Nanobody variants against CRADD

The target is death domain-containing protein CRADD isoform X2, from Dasyatidae.

Target sequence: MEPKQRRILRRLRLELADQLRVEQLVQYLYQERVVSQNFLEELEAEPVSVRRTLKLLDYLPGRGPRAFAAFIESLRDEFPWLCRRLEEEERAEDEPEPPEDGLLWLTYKTRL

Starting nanobody, numbered sequentially along its chain: EVQLVESGGGLVQAGGSLRLSCVASGITGDLISMAWYRQPPGNERDWVATIYLGYIYSADSVKGRFTVSRDNAKNTLYLQMNSLEPEDTATYYCWDVTRRIWGQGTLVTVSS

A model of the two together, with the target as the first chain:
């Protein structure tokens, strides 16, 4: 996964984590060989939807050069507004990485 | 169970305005993620707008002309449509994203 694409996922982490239901995404991602059978089993073991989404978002950067495009395609039917949001970010000029210690830390610190 | 009922459709001249309503009944829970879709005659359903917690998303084709809003006290979703064009002619559907439930649709016809 390209550095810009990794920055996009970090920047949109909260927006994605609160809205996505990964059950709608993982069959396409499995078909495209972005997610493994072992990963699907790991997701099924996690009962909390937000945590399942965060697990997917943390897994994707290590899944090769097509993982970001496949993730965008997995959103098109059920989450067209998030699909469009990610496409806009990929077309936009690259932005400086946001501070790690800010609101993102506070938002996610208590869920795990 | 949960039911969605759209209303407010009708015949309007180009440049005119309409407000659509979607009344949800049988809702349990604190969060509503809601969307508007439309189906032009002879075409597939297209995403129009989504509201999630304070995030508002709109398709480019309606941006600046259509406004989505929600009245939680009435369990009602609204679509304010301004500057209507003949290309906006469609059946408009309310979609509950969380519960995956469609409304029955309301027809909007925009004449030249």
């Amino acid at each position: 996964m390209e550095p810009k694409q990794r920055r996009i996922l970090r920047r949109l982490r909260l927006e994605l984590a609160d809205q996505l239901r990964v059950e709608q995404l993982v069959q396409y991602l499995y078909q495209e060989r972005v997610v493994s059978q072992n990963f699907l089993e790991e997701l099924e073991a996690e009962p909390v939807s937000v945590r399942r989404t965060l697990k997917l978002l943390d897994y994707l950067p290590g899944r090769g050069p097509r993982a970001f495009a496949a993730f965008i395609e997995s959103l098109r039917d059920e989450f067209p507004w998030l699909c469009r949001r990610l496409e806009e970010e990929e077309r936009a000029e690259d932005e400086p990485e946001p501070p790690e210690d800010g609101l993102l830390w506070l938002t996610y610190k208590t869920r795990l | 169970e949960v039911q969605l009922v759209e209303s407010g459709g009708g015949l309007v001249q180009a440049g005119g305005s309409l407000r659509l309503s979607c009344v949800a009944s049988g809702i349990t829970g604190d969060l509503i993620s809601m969307a508007w879709y439309r189906q032009p005659p002879g075409n597939e359903r297209d995403w129009v707008a989504t509201i999630y917690l304070g995030y508002i998303y709109s398709a480019d084709s309606v941006k600046g002309r259509f406004t989505v809003s929600r009245d939680n006290a009435k369990n009602t979703l609204y679509l304010q449509m301004n500057s209507l064009e003949p290309e906006d002619t469609a059946t408009y559907y309310c979609w509950d994203v969380t519960r995956r439930i469609w409304g029955q649709g309301t027809l909007v016809t925009v004449s030249s």

All structures and binding effects described here are computed, not measured.

Trial 1. Problem: What does Y52F/Y55R, in CDR2, do to the starting design? Solution: Predicted affinity falls sharply. Binder Tyr52 rests against target Asp18 and Gln19 and hydrogen-bonds to the Asp18 backbone, while binder Tyr55 has no steady partner. The variant has no reliable pose, and this pair alone cannot show which mutation is responsible.

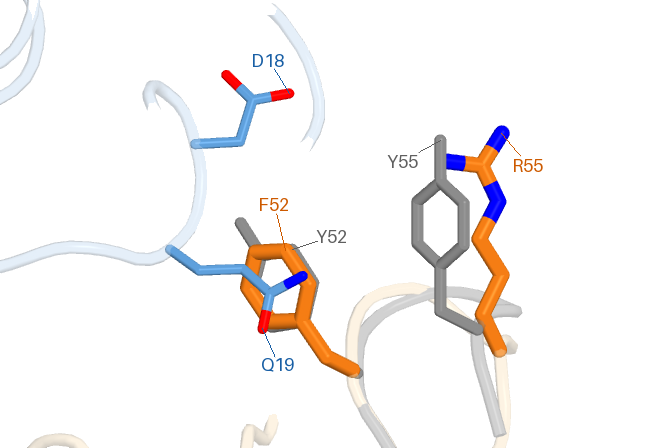
Y52F/Y55R on the earlier pose near target Asp18 and Gln19, with old side chains gray, new ones orange and target residues blue. These views use one predicted model apiece and draw its polar contacts as dashes; the discussion ignores those that don't recur across predictions.

Trial 2. Problem: How does Y52F fare alone? Solution: It is a much poorer predicted binder than the start. Phenylalanine keeps the ring but lacks the hydroxyl, which suggests that the hydrogen bond to target Asp18 is an important anchor.

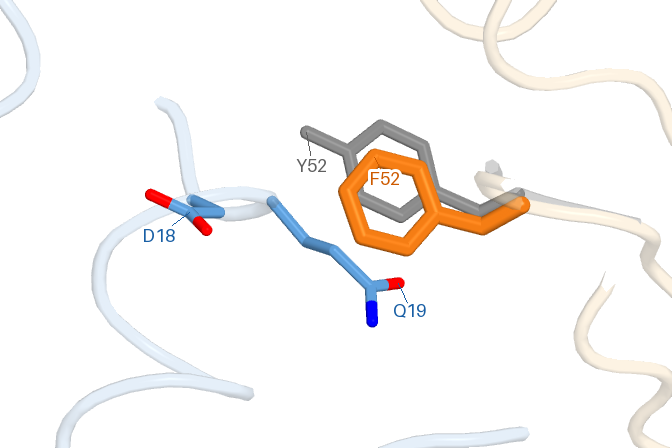
Y52F on the earlier pose, beside target Asp18 and Gln19.

Trial 3. Problem: What follows from T50I/V97K, spanning CDR2 and CDR3? Solution: The pair comes out far behind in the prediction. Binder Thr50 and Val97 both lie against target Trp81. A charged lysine may suit that aromatic surface poorly, and isoleucine may crowd it.

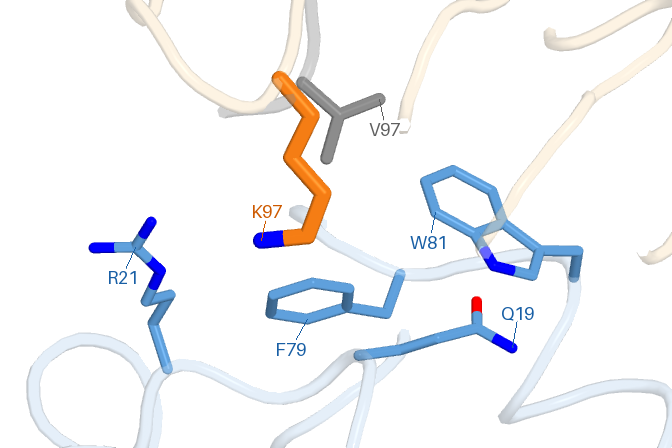
V97K overlaid near target Gln19, Arg21, Phe79 and Trp81.

Trial 4. Problem: How does T50Y/S58N, within CDR2, compare? Solution: It underperforms badly in silico. Binder Ser58 only grazes target Arg84, whereas Thr50 sits directly against target Trp81. A bulky tyrosine may not fit there, though the two mutations are not separated.

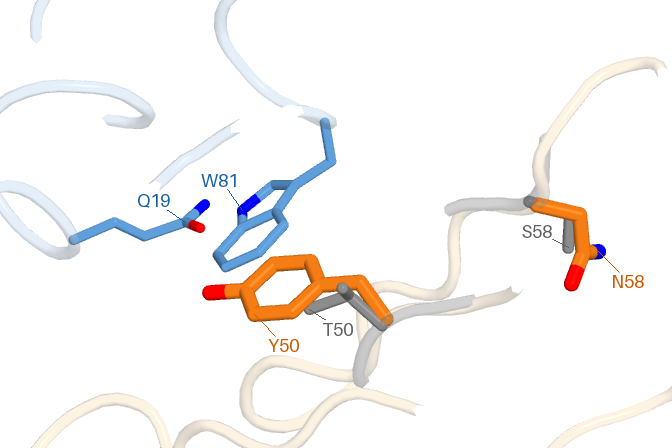
T50Y/S58N overlaid near target Gln19 and Trp81.

Trial 5. Problem: What is the effect of Y55L/R100K, in CDR2 and CDR3? Solution: It is expected to reduce affinity greatly. Binder Arg100 forms a salt bridge with target Glu78, and Tyr55 makes no lasting contact. Lysine keeps the charge but may lack arginine's reach and bonding geometry, although the leucine could also contribute.

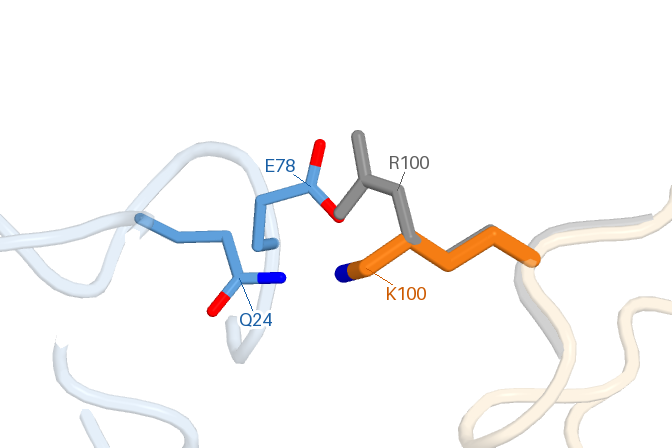
R100K overlaid near target Gln24 and Glu78.

Trial 6. Problem: Where does the CDR2 pair T50A/Y52W land? Solution: Far behind the start in the prediction. Alanine offers target Trp81 less surface than threonine does, and tryptophan replaces the phenol beside target Asp18 with a larger ring lacking the hydroxyl. Either could unsettle the interface.

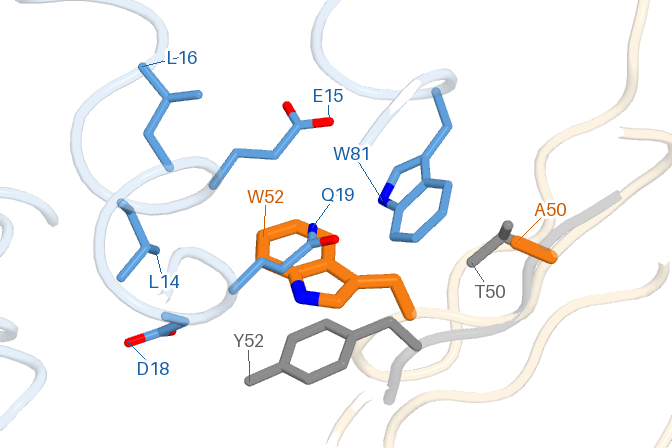
T50A/Y52W overlaid near target Glu15, Asp18, Gln19 and Trp81.

Trial 7. Problem: What does V97I do in CDR3? Solution: Predicted affinity drops steeply. Isoleucine is hydrophobic and branched like valine, with just one more carbon, yet the variant finds no convincing placement. The space beside target Trp81 appears tight.

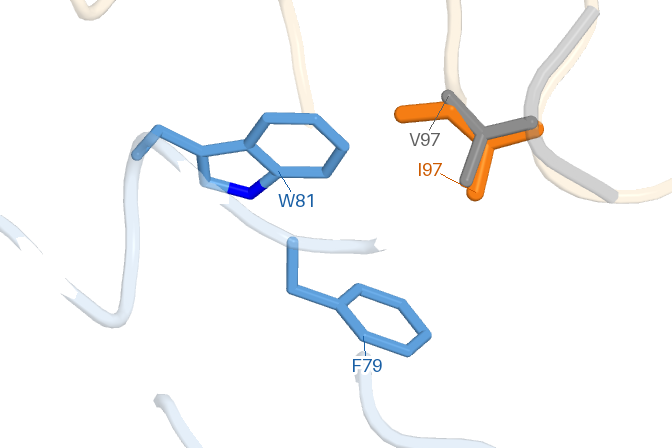
V97I overlaid near target Phe79 and Trp81.

Trial 8. Problem: How does Y57D/V97Y, in CDR2 and CDR3, perform? Solution: It is a far poorer predicted binder. Binder Tyr57 hydrogen-bonds to target Glu15 and Gln19 and leans on Glu15 and Trp81. Aspartate removes that ring and may repel the glutamate, while tyrosine at binder position 97 probably overfills the valine's space.

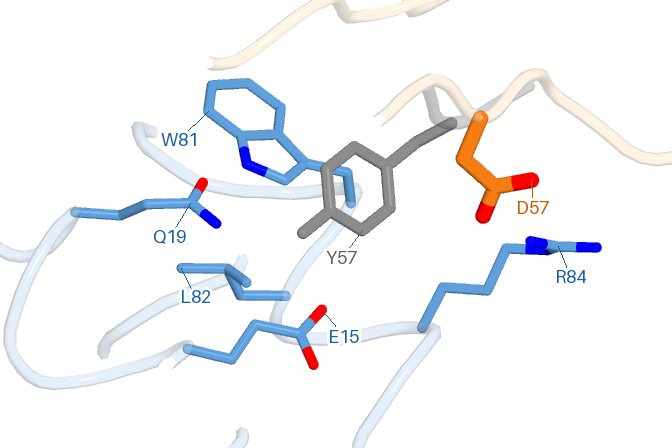
Y57D overlaid near target Glu15, Gln19, Trp81 and Arg84.

Trial 9. Problem: What about V97Y/R100S, both in CDR3? Solution: The variant underperforms heavily in silico, so the start remains the current lead. Serine cannot keep the salt bridge to target Glu78, and tyrosine adds bulk beside target Trp81. Both are plausible causes.

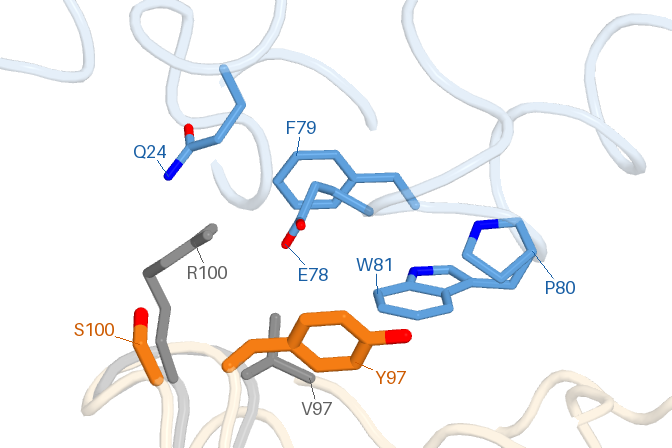
V97Y/R100S overlaid near target Glu78, Phe79 and Trp81.

Trial 10. Problem: What comes of S58Y/T98R, in CDR2 and CDR3? Solution: Predicted affinity is about unchanged, and neither mutation is kept. Binder Tyr58 hydrogen-bonds through its backbone to target Arg84, which serine only brushes. Binder Arg98 skims target Asp18 and Arg21, much as threonine skims the latter. The pose shifts, and binder Tyr37 gains a hydrogen bond to the target Glu78 backbone while binder Tyr57 loses one to target Gln19, so gains and losses may cancel.

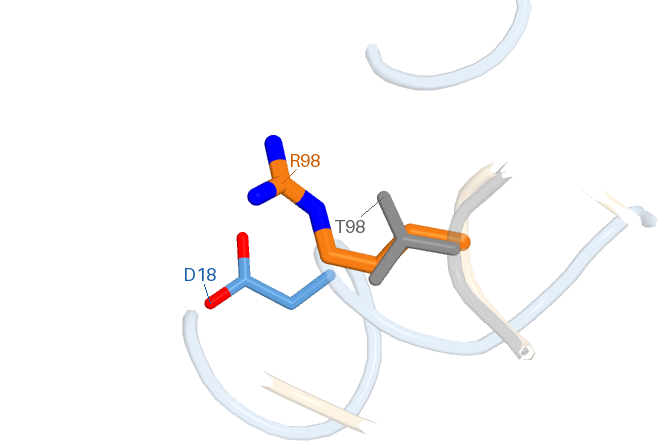
T98R near target Asp18, with the old binder laid onto the new pose.

Trial 11. Problem: What does L53R do in CDR2? Solution: Predicted affinity rises sharply, making this variant the current lead. Binder Leu53 has no steady contact, but Arg53 forms a salt bridge with target Asp18. In the shifted pose, binder Ile32 meets that aspartate and binder Ser33 hydrogen-bonds to target Gln19. Binder Tyr57 gives up its Gln19 bond and its packing against target Glu15, and binder Asp60 is no longer near the like charge of target Glu88. The new charge pair probably drives the gain, perhaps helped by this rearrangement.

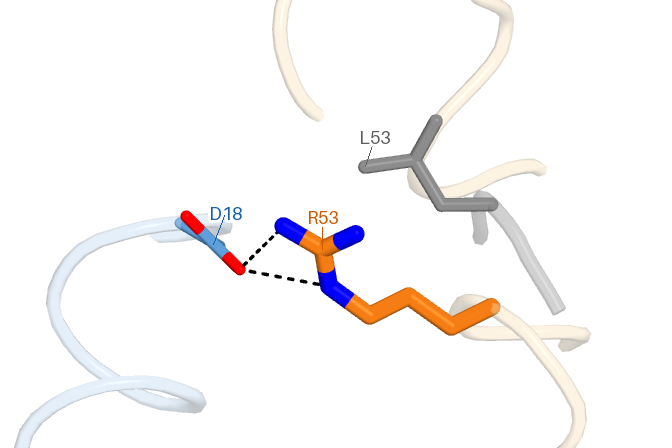
L53R beside target Asp18.

Trial 12. Problem: How does V97Y fare with Arg53 in place? Solution: It comes out far behind the current lead in the prediction. Binder Val97 now nestles among target Gln19, Phe79 and Trp81. As with isoleucine, the larger side chain seems not to fit.

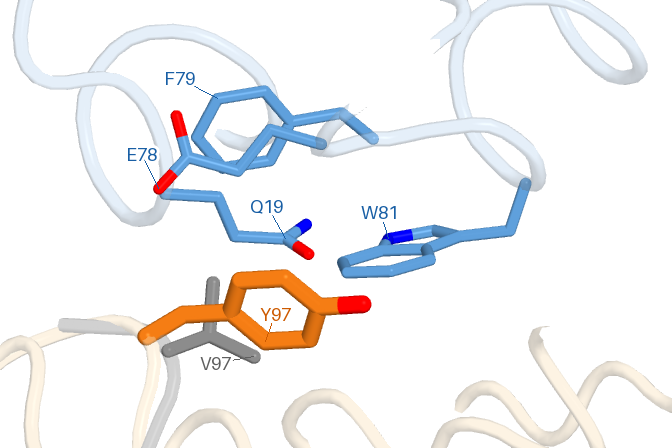
V97Y overlaid near target Gln19, Glu78, Phe79 and Trp81.

Trial 13. Problem: What is the effect of T50V/Y52M in CDR2? Solution: A large reduction in affinity is expected. In the current lead, binder Tyr52 lies across target Glu15, Asp18 and Gln19 and hydrogen-bonds to Asp18. Methionine supplies neither ring nor hydroxyl. Valine also removes a hydroxyl beside target Trp81, so the cause may be shared.

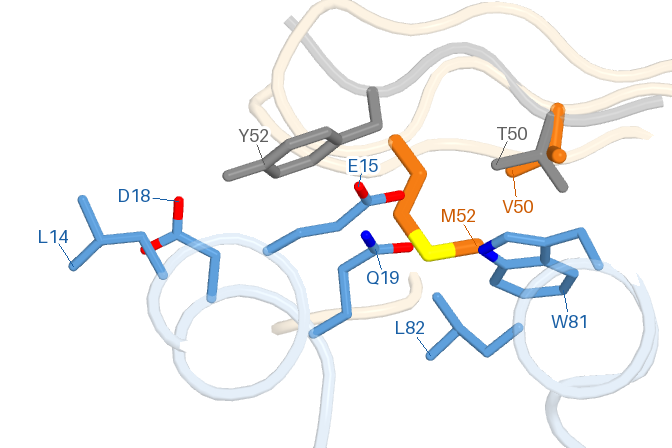
T50V/Y52M overlaid near target Glu15, Asp18, Gln19 and Trp81.

Trial 14. Problem: How does Y52Q/T98N, in CDR2 and CDR3, compare? Solution: It strongly underperforms the current lead in silico. Glutamine can hydrogen-bond but lacks the flat face that binder Tyr52 lays on the target helix. Binder Thr98 bonds to the target Asp18 backbone and, through its own backbone, to target Arg21, an arrangement asparagine might disturb.

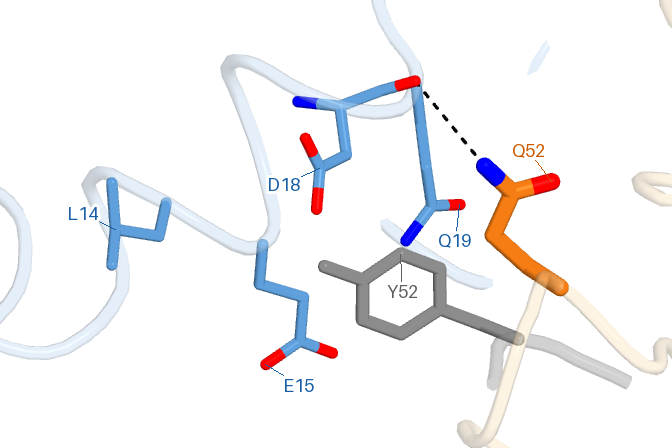
Y52Q with target Leu14, Glu15, Asp18 and Gln19.

Trial 15. Problem: What follows from S33L in CDR1? Solution: Predicted affinity falls a long way. Binder Ser33 sits against target Gln19 and hydrogen-bonds to it. Leucine's side chain cannot make such a bond and may be too large for so close an approach.

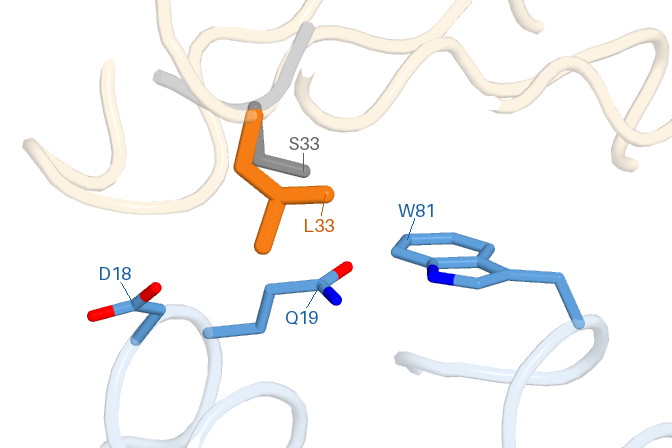
S33L overlaid near target Asp18, Gln19 and Trp81.

Trial 16. Problem: Where does the CDR2 pair G54T/Y55R land? Solution: It comes out ahead in the prediction and becomes the current lead, retaining Arg53. Binder position 54 has no steady contact before or after, while Arg55, unlike the tyrosine, lies against target Arg85. Arginines can stack, but their like charges are close here. Binder Ile32 and Val97 also lose touch with target Asp18 and Phe79, respectively. The contacts do not clearly explain the gain, and neither mutation can take sole credit.

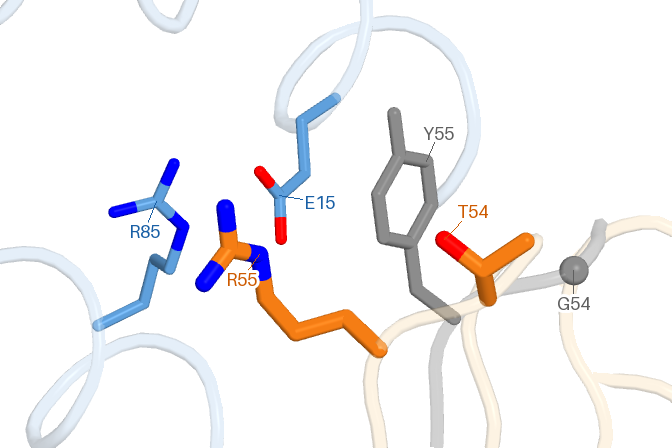
G54T/Y55R with target Glu15 and Arg85.

Trial 17. Problem: What does Y57V do in CDR2? Solution: It gives a much poorer predicted binder than the current lead and is not kept. Binder Tyr57 now rests on target Trp81 and Arg85 and hydrogen-bonds to the latter. Valine has no hydroxyl and is probably too short to span the two.

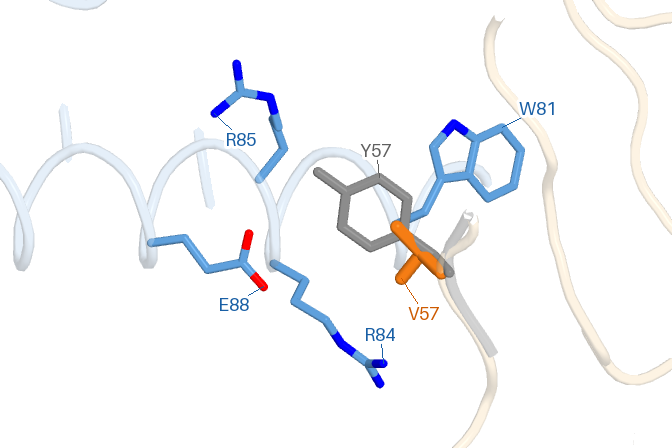
Y57V overlaid near target Trp81, Arg84, Arg85 and Glu88.

The best design overall carries L53R/G54T/Y55R. It far outperforms the start in silico, and its interface is modelled with moderate confidence.

Final sequence: EVQLVESGGGLVQAGGSLRLSCVASGITGDLISMAWYRQPPGNERDWVATIYRTRIYSADSVKGRFTVSRDNAKNTLYLQMNSLEPEDTATYYCWDVTRRIWGQGTLVTVSS

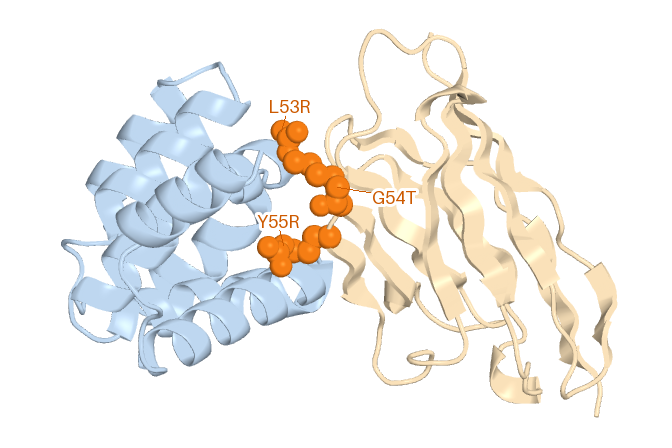
The whole final complex, with the target pale blue, the binder pale orange and the L53R/G54T/Y55R side chains as orange spheres.

The predictions favor a binder that engages two patches on this target. Around target Asp18 and Gln19, they favor arginine at binder position 53 for a salt bridge, tyrosine at 52 for its ring and hydroxyl, and a small, polar serine at 33. Binder Thr98 and Arg100 add hydrogen bonds to the target backbone here, with Arg100 no longer paired to target Glu78.

At the other patch, target Trp81 is surrounded by binder Tyr37, Trp47, Thr50, Tyr57, Trp95 and Val97, while binder Asp60 pairs with target Arg84. Single mutations support keeping the binder's compact valine at 97 and its tyrosine at 57. Thr50 also looks worth keeping, though it changes only in pairs, and Thr54 with Arg55 is favored as a combination. The binder changes to avoid, by these predictions, are added bulk at 33 or 97, loss of the hydroxyl at 52, and a short side chain at 57.